# Fitting a minibinder to an aromatic surface on a DUF1007 protein

The site on this DUF1007 family protein from Alcaligenaceae poses a problem of mixed chemistry. Aromatic rings and methionines offer greasy surface to bury, but hydroxyls, acids and backbone groups lie among them, and covering these without a hydrogen-bond partner is costly.

The target sequence: MWIDGRASVVFDAQGRMSAVRQQWRFDEMFAAYAAQGLPTEPDGSLSAKTMQAMADDWMQALGAPISHYFTTVEVDGRKQAFGKPRDARVTRDAKGLLTLSFVLPLAKPAAPGAQGVKVDVFDPTYFVAYAFDQPDAVSLQAAPAGCRPSYRPPRPLDWKTMQELAAIPADADGLPEELMAITKGLTHRIEVACP

The starting minibinder: NKLYKILRKFLFNFFSFWRKLIFGYDLDDEDDREKAKKEIKKFIKENGPKFGLNDEEFEKLAEMMLQFAIDNYEYKKKRLQ

All structures here are computed, and so is each verdict on whether binding rises, falls or holds; nothing is measured. Every design is built from, and compared with, the best one so far, called the reference. Edits are always to the binder.

## Arginine 79 to lysine

Problem: Is the interaction likely to be reinforced by changing arginine 79 to lysine?

Solution: No, it is likely left as is. Both side chains lie against the target's Trp2 from the binder's fourth helix, suggesting that either long, positive residue can cover this ring. The reference keeps arginine.

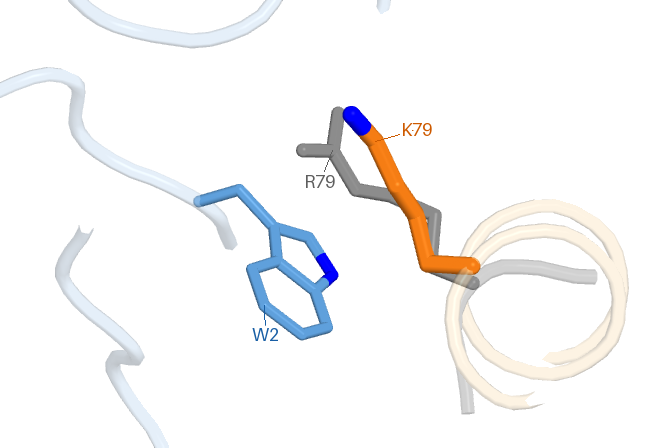
Arginine 79 to lysine beside the target's Trp2, with the old side chain gray, the new one orange and target residues blue. These views use one predicted model apiece and draw its polar contacts as dashes; only those that persist from model to model count as bonds in the text.

## Tyrosine 73 to glutamine, lysine 77 to alanine

Problem: Does predicted binding go up, go down or stay flat with tyrosine 73 to glutamine and lysine 77 to alanine?

Solution: Flat. Both original residues rest on the target's Trp159, and neither replacement holds a steady contact. The binder's Phe23 loses that ring too, so this cover on Trp159 seems dispensable. The reference stands.

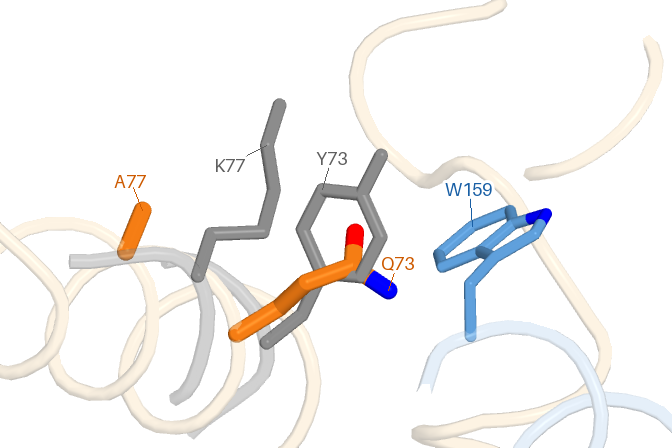
Tyrosine 73 to glutamine and lysine 77 to alanine, with the target's Trp159.

## Phenylalanine 15 to valine, aspartate 71 to valine, arginine 79 to isoleucine

Problem: Are phenylalanine 15 to valine, aspartate 71 to valine and arginine 79 to isoleucine together positive, negative or null for affinity?

Solution: Strongly negative, most likely, and the edits are dropped. In the reference, Phe15 on the second helix nestles against the target's Phe70, Phe127 and Val128, Asp71 hydrogen-bonds to its Tyr33, and Arg79 covers its Trp2. The variant cannot be placed reliably on the target. Lost bulk and a lost hydrogen bond are both plausible causes.

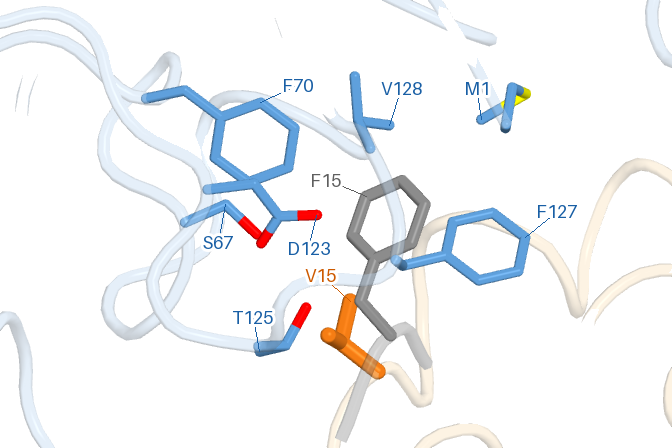
Phenylalanine 15 to valine, near the target's Phe70, Phe127 and Val128.

## Asparagine 1 to arginine, leucine 11 to phenylalanine, arginine 79 to glutamate

Problem: Suppose we change asparagine 1 to arginine, leucine 11 to phenylalanine and arginine 79 to glutamate. Is this a poorer binder?

Solution: Yes, a much poorer one in the prediction, so the reference stays. Position 1 only grazes the target's Gly37 either way. On the first helix, Phe11 extends leucine's contact with the target's Tyr33 to Phe30 and Ala34. Glu79 still meets Trp2, but the binder's Tyr75 loses its packing against the target's Glu28 and Met29. Crowding by the new ring or the charge reversal could be responsible.

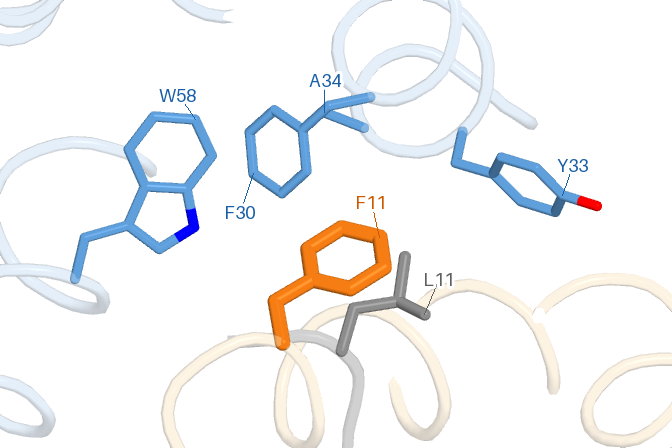
Leucine 11 to phenylalanine, with the target's Phe30, Tyr33 and Ala34.

## Leucine 7 to glutamate, phenylalanine 23 to tyrosine, lysine 76 to tryptophan

Problem: What is the binding consequence of leucine 7 to glutamate, phenylalanine 23 to tyrosine and lysine 76 to tryptophan?

Solution: Greatly reduced predicted binding, and nothing is kept. Originally Leu7 brushes the target's Tyr33 and Gln36, Phe23 lies on its Trp159 and Met162, and Lys76 hydrogen-bonds to its Phe127 backbone. No trustworthy complex emerges for the variant, so the effects of the added charge, hydroxyl and bulk cannot be separated.

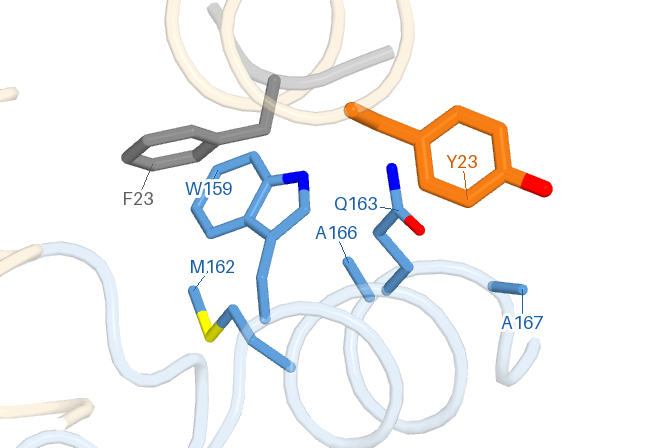
Phenylalanine 23 to tyrosine, near the target's Trp159 and Met162.

## Phenylalanine 23 to leucine, phenylalanine 68 to aspartate, leucine 80 to aspartate

Problem: Are phenylalanine 23 to leucine, phenylalanine 68 to aspartate and leucine 80 to aspartate likely to strengthen the interaction?

Solution: No, they likely undermine it badly and are discarded. Besides shrinking Phe23, they put acids where Phe68 covers the target's Met29 and Tyr33 and where Leu80 touches its Trp2 and Trp159. The binding arrangement becomes uncertain, perhaps because carboxylates are costly to bury against such greasy partners.

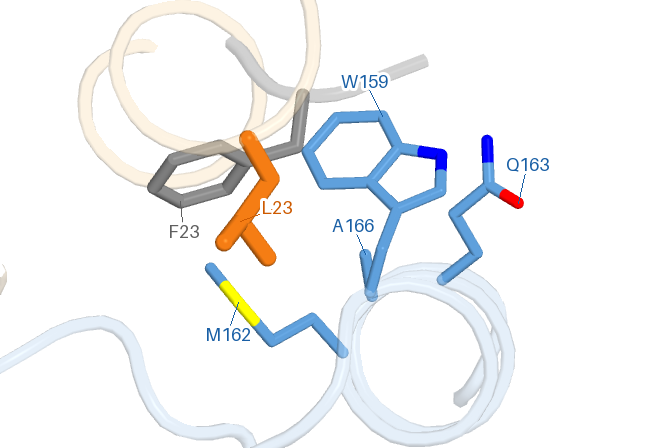
Phenylalanine 23 to leucine, near the target's Trp159 and Met162.

## Tyrosine 4 to asparagine

Problem: Up, down or flat: where does tyrosine 4 to asparagine send predicted binding?

Solution: Flat. Tyr4, early in the first helix, leans on the target's Gln36 and Gly37, while asparagine retains only Gly37. A large ring appears optional beside this loop. The reference is unchanged.

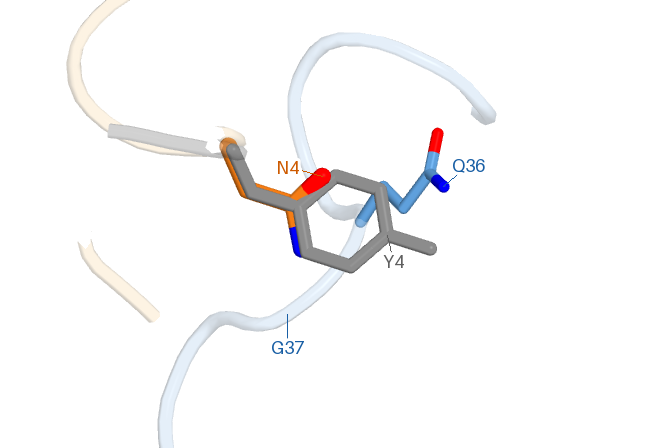
Tyrosine 4 to asparagine, with the target's Gln36 and Gly37.

## Phenylalanine 68 to tyrosine

Problem: How does phenylalanine 68 to tyrosine rate for affinity: positive, negative or null?

Solution: Positive, most likely, making this the new reference. Either ring sits against the target's Met29 and Tyr33, and no new hydrogen bond to the target appears. The gain belongs to the added hydroxyl, but the contacts do not reveal why.

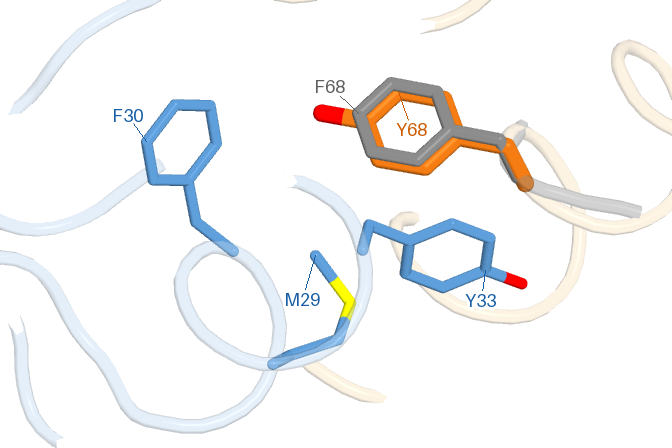
Phenylalanine 68 to tyrosine, with the target's Met29, Phe30 and Tyr33.

## Leucine 7 to phenylalanine, leucine 11 to isoleucine, serine 16 to glycine

Problem: With leucine 7 to phenylalanine, leucine 11 to isoleucine and serine 16 to glycine, would the binder be poorer?

Solution: No, it is predicted to be better, and all three edits carry forward. Phe7 settles onto the target's Tyr33, which leucine only skims, and Ile11 reaches Phe30 as well as Tyr33. Gly16 largely gives up serine's contact with the target's Thr125 and Ala170. Elsewhere, the binder's Asn72 gains a hydrogen bond to the target's Met1 backbone. Fuller burial of Tyr33 is an attractive explanation, though no edit is tested alone.

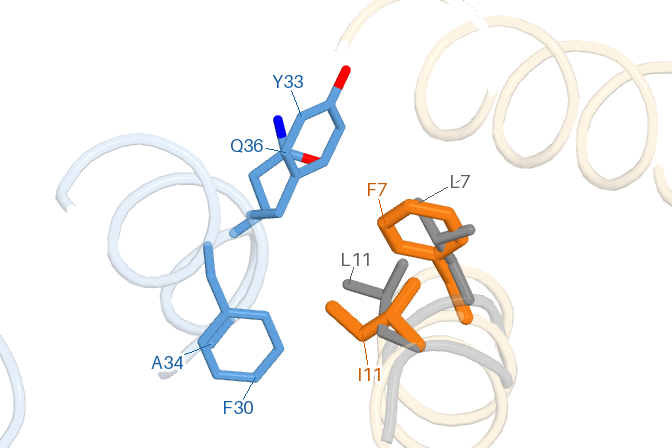
Leucine 11 to isoleucine and leucine 7 to phenylalanine, with the target's Phe30 and Tyr33.

## Arginine 8 to isoleucine

Problem: In brief, what does arginine 8 to isoleucine do to binding?

Solution: It reduces predicted binding, so arginine stays. Arg8 runs along the target's Ala34 and Leu38 and hydrogen-bonds to the Gln36 backbone. Isoleucine touches Phe30 and Ala34 but loses Leu38 and that bond, and new hydrogen bonds from the binder's Asn1 and Tyr4 do not compensate. This spot seems to suit a long chain with a donor at its tip.

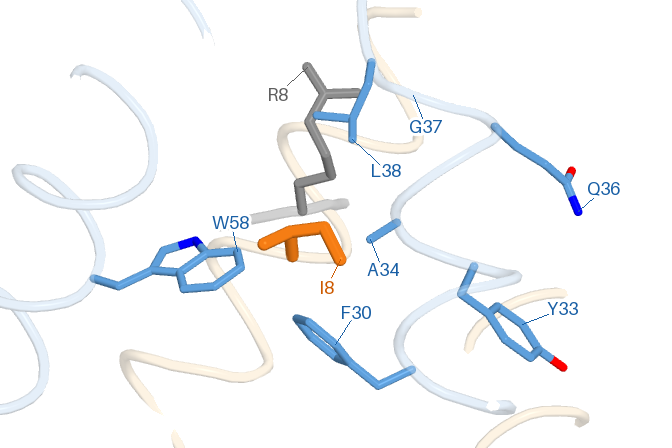
Arginine 8 to isoleucine, with the target's Phe30, Ala34, Gln36 and Leu38.

## Glycine 24 to lysine, lysine 76 to glutamate, arginine 79 to glutamine

Problem: Is the interaction likely to be reinforced by glycine 24 to lysine, lysine 76 to glutamate and arginine 79 to glutamine?

Solution: No, it is likely weakened, and the reference holds. Gly24 just skirts the target's Ala166, and lysine finds no lasting partner. Glu76 cannot donate lysine's hydrogen bond to the target's Phe127 backbone, and Gln79 leaves Trp2. The binder's Arg19 also trades backbone bonds to the target's Leu165 and Ile168 for one to Tyr126. Any of these losses may contribute.

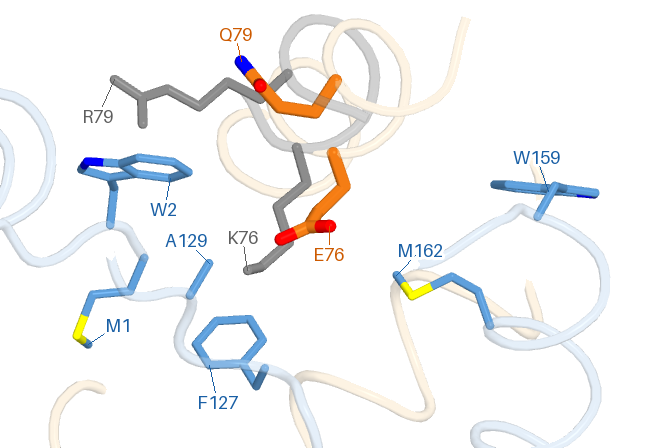
Lysine 76 to glutamate and arginine 79 to glutamine, with the target's Trp2, Phe127 and Met162.

## Tyrosine 4 to lysine, isoleucine 11 to glutamine, glutamine 67 to glutamate

Problem: Do tyrosine 4 to lysine, isoleucine 11 to glutamine and glutamine 67 to glutamate move predicted binding up, down or nowhere?

Solution: Down, so they are set aside. Lys4 keeps the target's Gln36 but loses Gly37, and position 67 remains at the fringe of Tyr33. Gln11 retains isoleucine's contacts and adds hydrogen bonds to the target's Phe30 and Ala34 backbone. Those bonds may not repay the cost of stripping water from an amide among aromatic rings, though the other edits could share the blame.

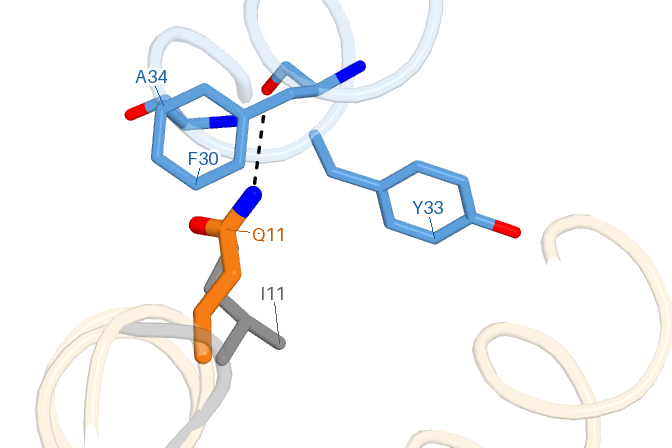
Isoleucine 11 to glutamine, with the target's Phe30, Tyr33 and Ala34.

## Glutamine 67 to lysine, lysine 76 to asparagine

Problem: Is the pairing of glutamine 67 to lysine and lysine 76 to asparagine positive, negative or null for affinity?

Solution: Positive, most likely, and it becomes the reference. Lys67 hydrogen-bonds to the target's Tyr33, which glutamine hardly reaches. Asn76 exchanges lysine's hold on the target's Phe127 for a hydrogen bond to Trp2. The binder's Phe23 now meets Phe127, while its Asn72 loses the bond to Met1. Well-placed polar partners for aromatic residues may explain the gain, but the credit cannot be divided.

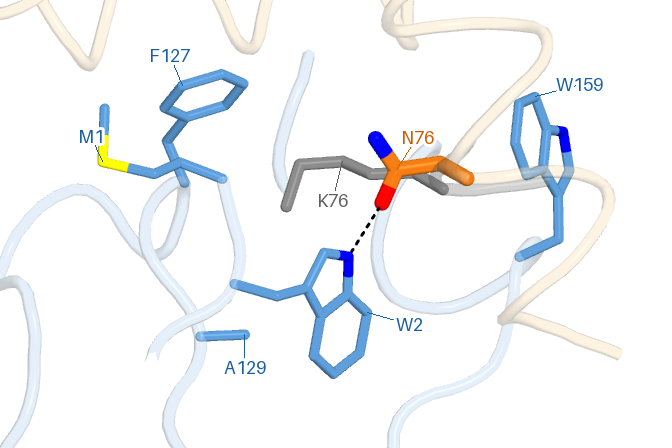
Lysine 76 to asparagine, with the target's Trp2 and Phe127.

## Tyrosine 68 to phenylalanine, asparagine 76 to glutamine

Problem: Suppose we make tyrosine 68 to phenylalanine and asparagine 76 to glutamine. Does the binder become poorer?

Solution: Yes, it is expected to, and neither edit stays. Phe68 keeps the target's Tyr33 and adds Phe30, while Gln76 preserves the bond to Trp2 and also rests against it. The binder's Phe23 loses the target's Phe127, but the contacts otherwise explain little. The result agrees with the earlier preference for tyrosine at 68, although glutamine may also matter.

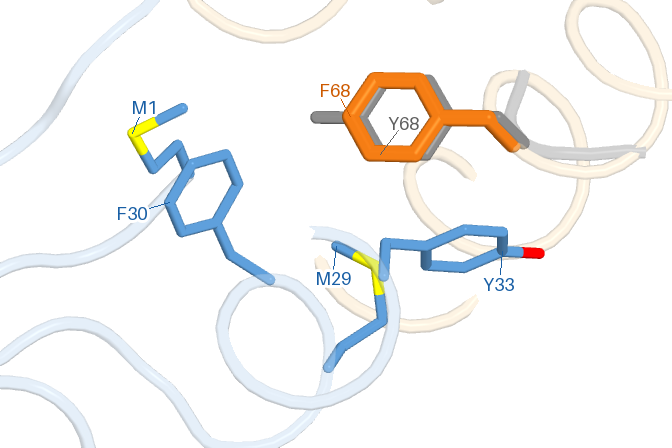
Tyrosine 68 to phenylalanine, with the target's Phe30 and Tyr33.

## Phenylalanine 12 to tyrosine, phenylalanine 17 to histidine, aspartate 71 to leucine

Problem: How would you summarise binding after phenylalanine 12 to tyrosine, phenylalanine 17 to histidine and aspartate 71 to leucine?

Solution: Sharply reduced in the prediction, leaving the reference in place. Phe12 fills a pocket lined by the target's Met1, Phe26, Phe30, Trp58, Ala61 and Leu62. Tyrosine shifts toward Ala34 and Asp57, keeping only Phe30 and Trp58 of that lining, perhaps because its hydroxyl needs a polar partner. His17 moves into fuller contact with the target's Ala170. Leu71 touches its Met29 and Tyr33, but the hydrogen bonds to Tyr33 from positions 71 and 67 both vanish. Either the vacated pocket or those lost bonds could drive the decline.

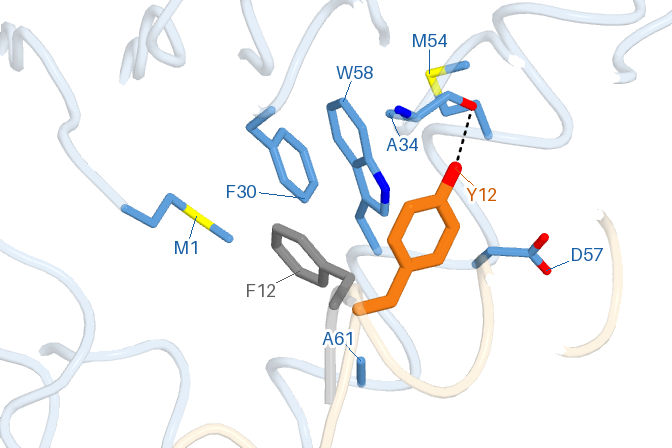
Phenylalanine 12 to tyrosine, with the target's Phe30, Ala34, Asp57 and Trp58.

## What this target wants

The best design carries Phe7, Ile11, Gly16, Lys67, Tyr68 and Asn76. It is predicted to bind far better than the start, with a confidently modelled interface.

Its sequence: NKLYKIFRKFIFNFFGFWRKLIFGYDLDDEDDREKAKKEIKKFIKENGPKFGLNDEEFEKLAEMMLKYAIDNYEYNKKRLQ

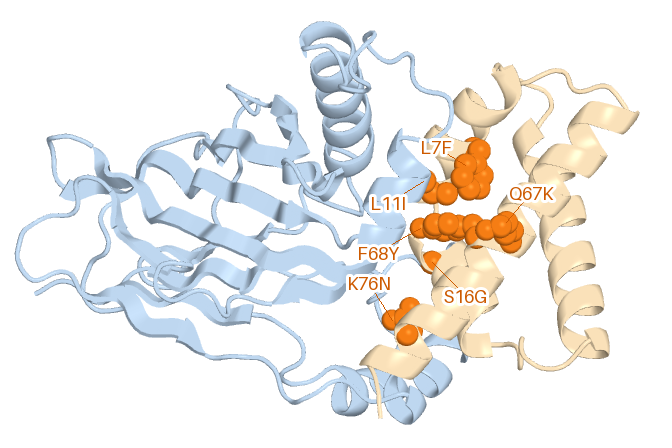
The final complex, with the target pale blue, the binder pale orange and side chains that differ from the start as orange spheres.

The predictions favor a hydrophobic center: binder Phe12 in the pocket by the target's Phe30 and Trp58, and binder Phe15, Trp18, Ile22 and Phe23 around the target's Phe127. The target's Tyr33 is best served by both nonpolar cover, from Phe7, Ile11 and Tyr68, and hydrogen bonds, from Lys67 and Asp71.

Around this center, the favored binder has arginines at 8 and 19 to reach target backbone, with Asn76 and a long positive residue at 79 beside the target's Trp2. Binder positions 4, 73 and 77 appear more forgiving.

The clearest single-edit evidence favors tyrosine over phenylalanine at 68 and arginine over isoleucine at 8. More tentatively, since these edits come in groups, the predictions argue against altering the phenylalanines at 12, 15 and 23, making 71 nonpolar, putting a bulky or polar residue at 11, or placing acids against the target's aromatic rings at 7, 68, 76, 79 or 80.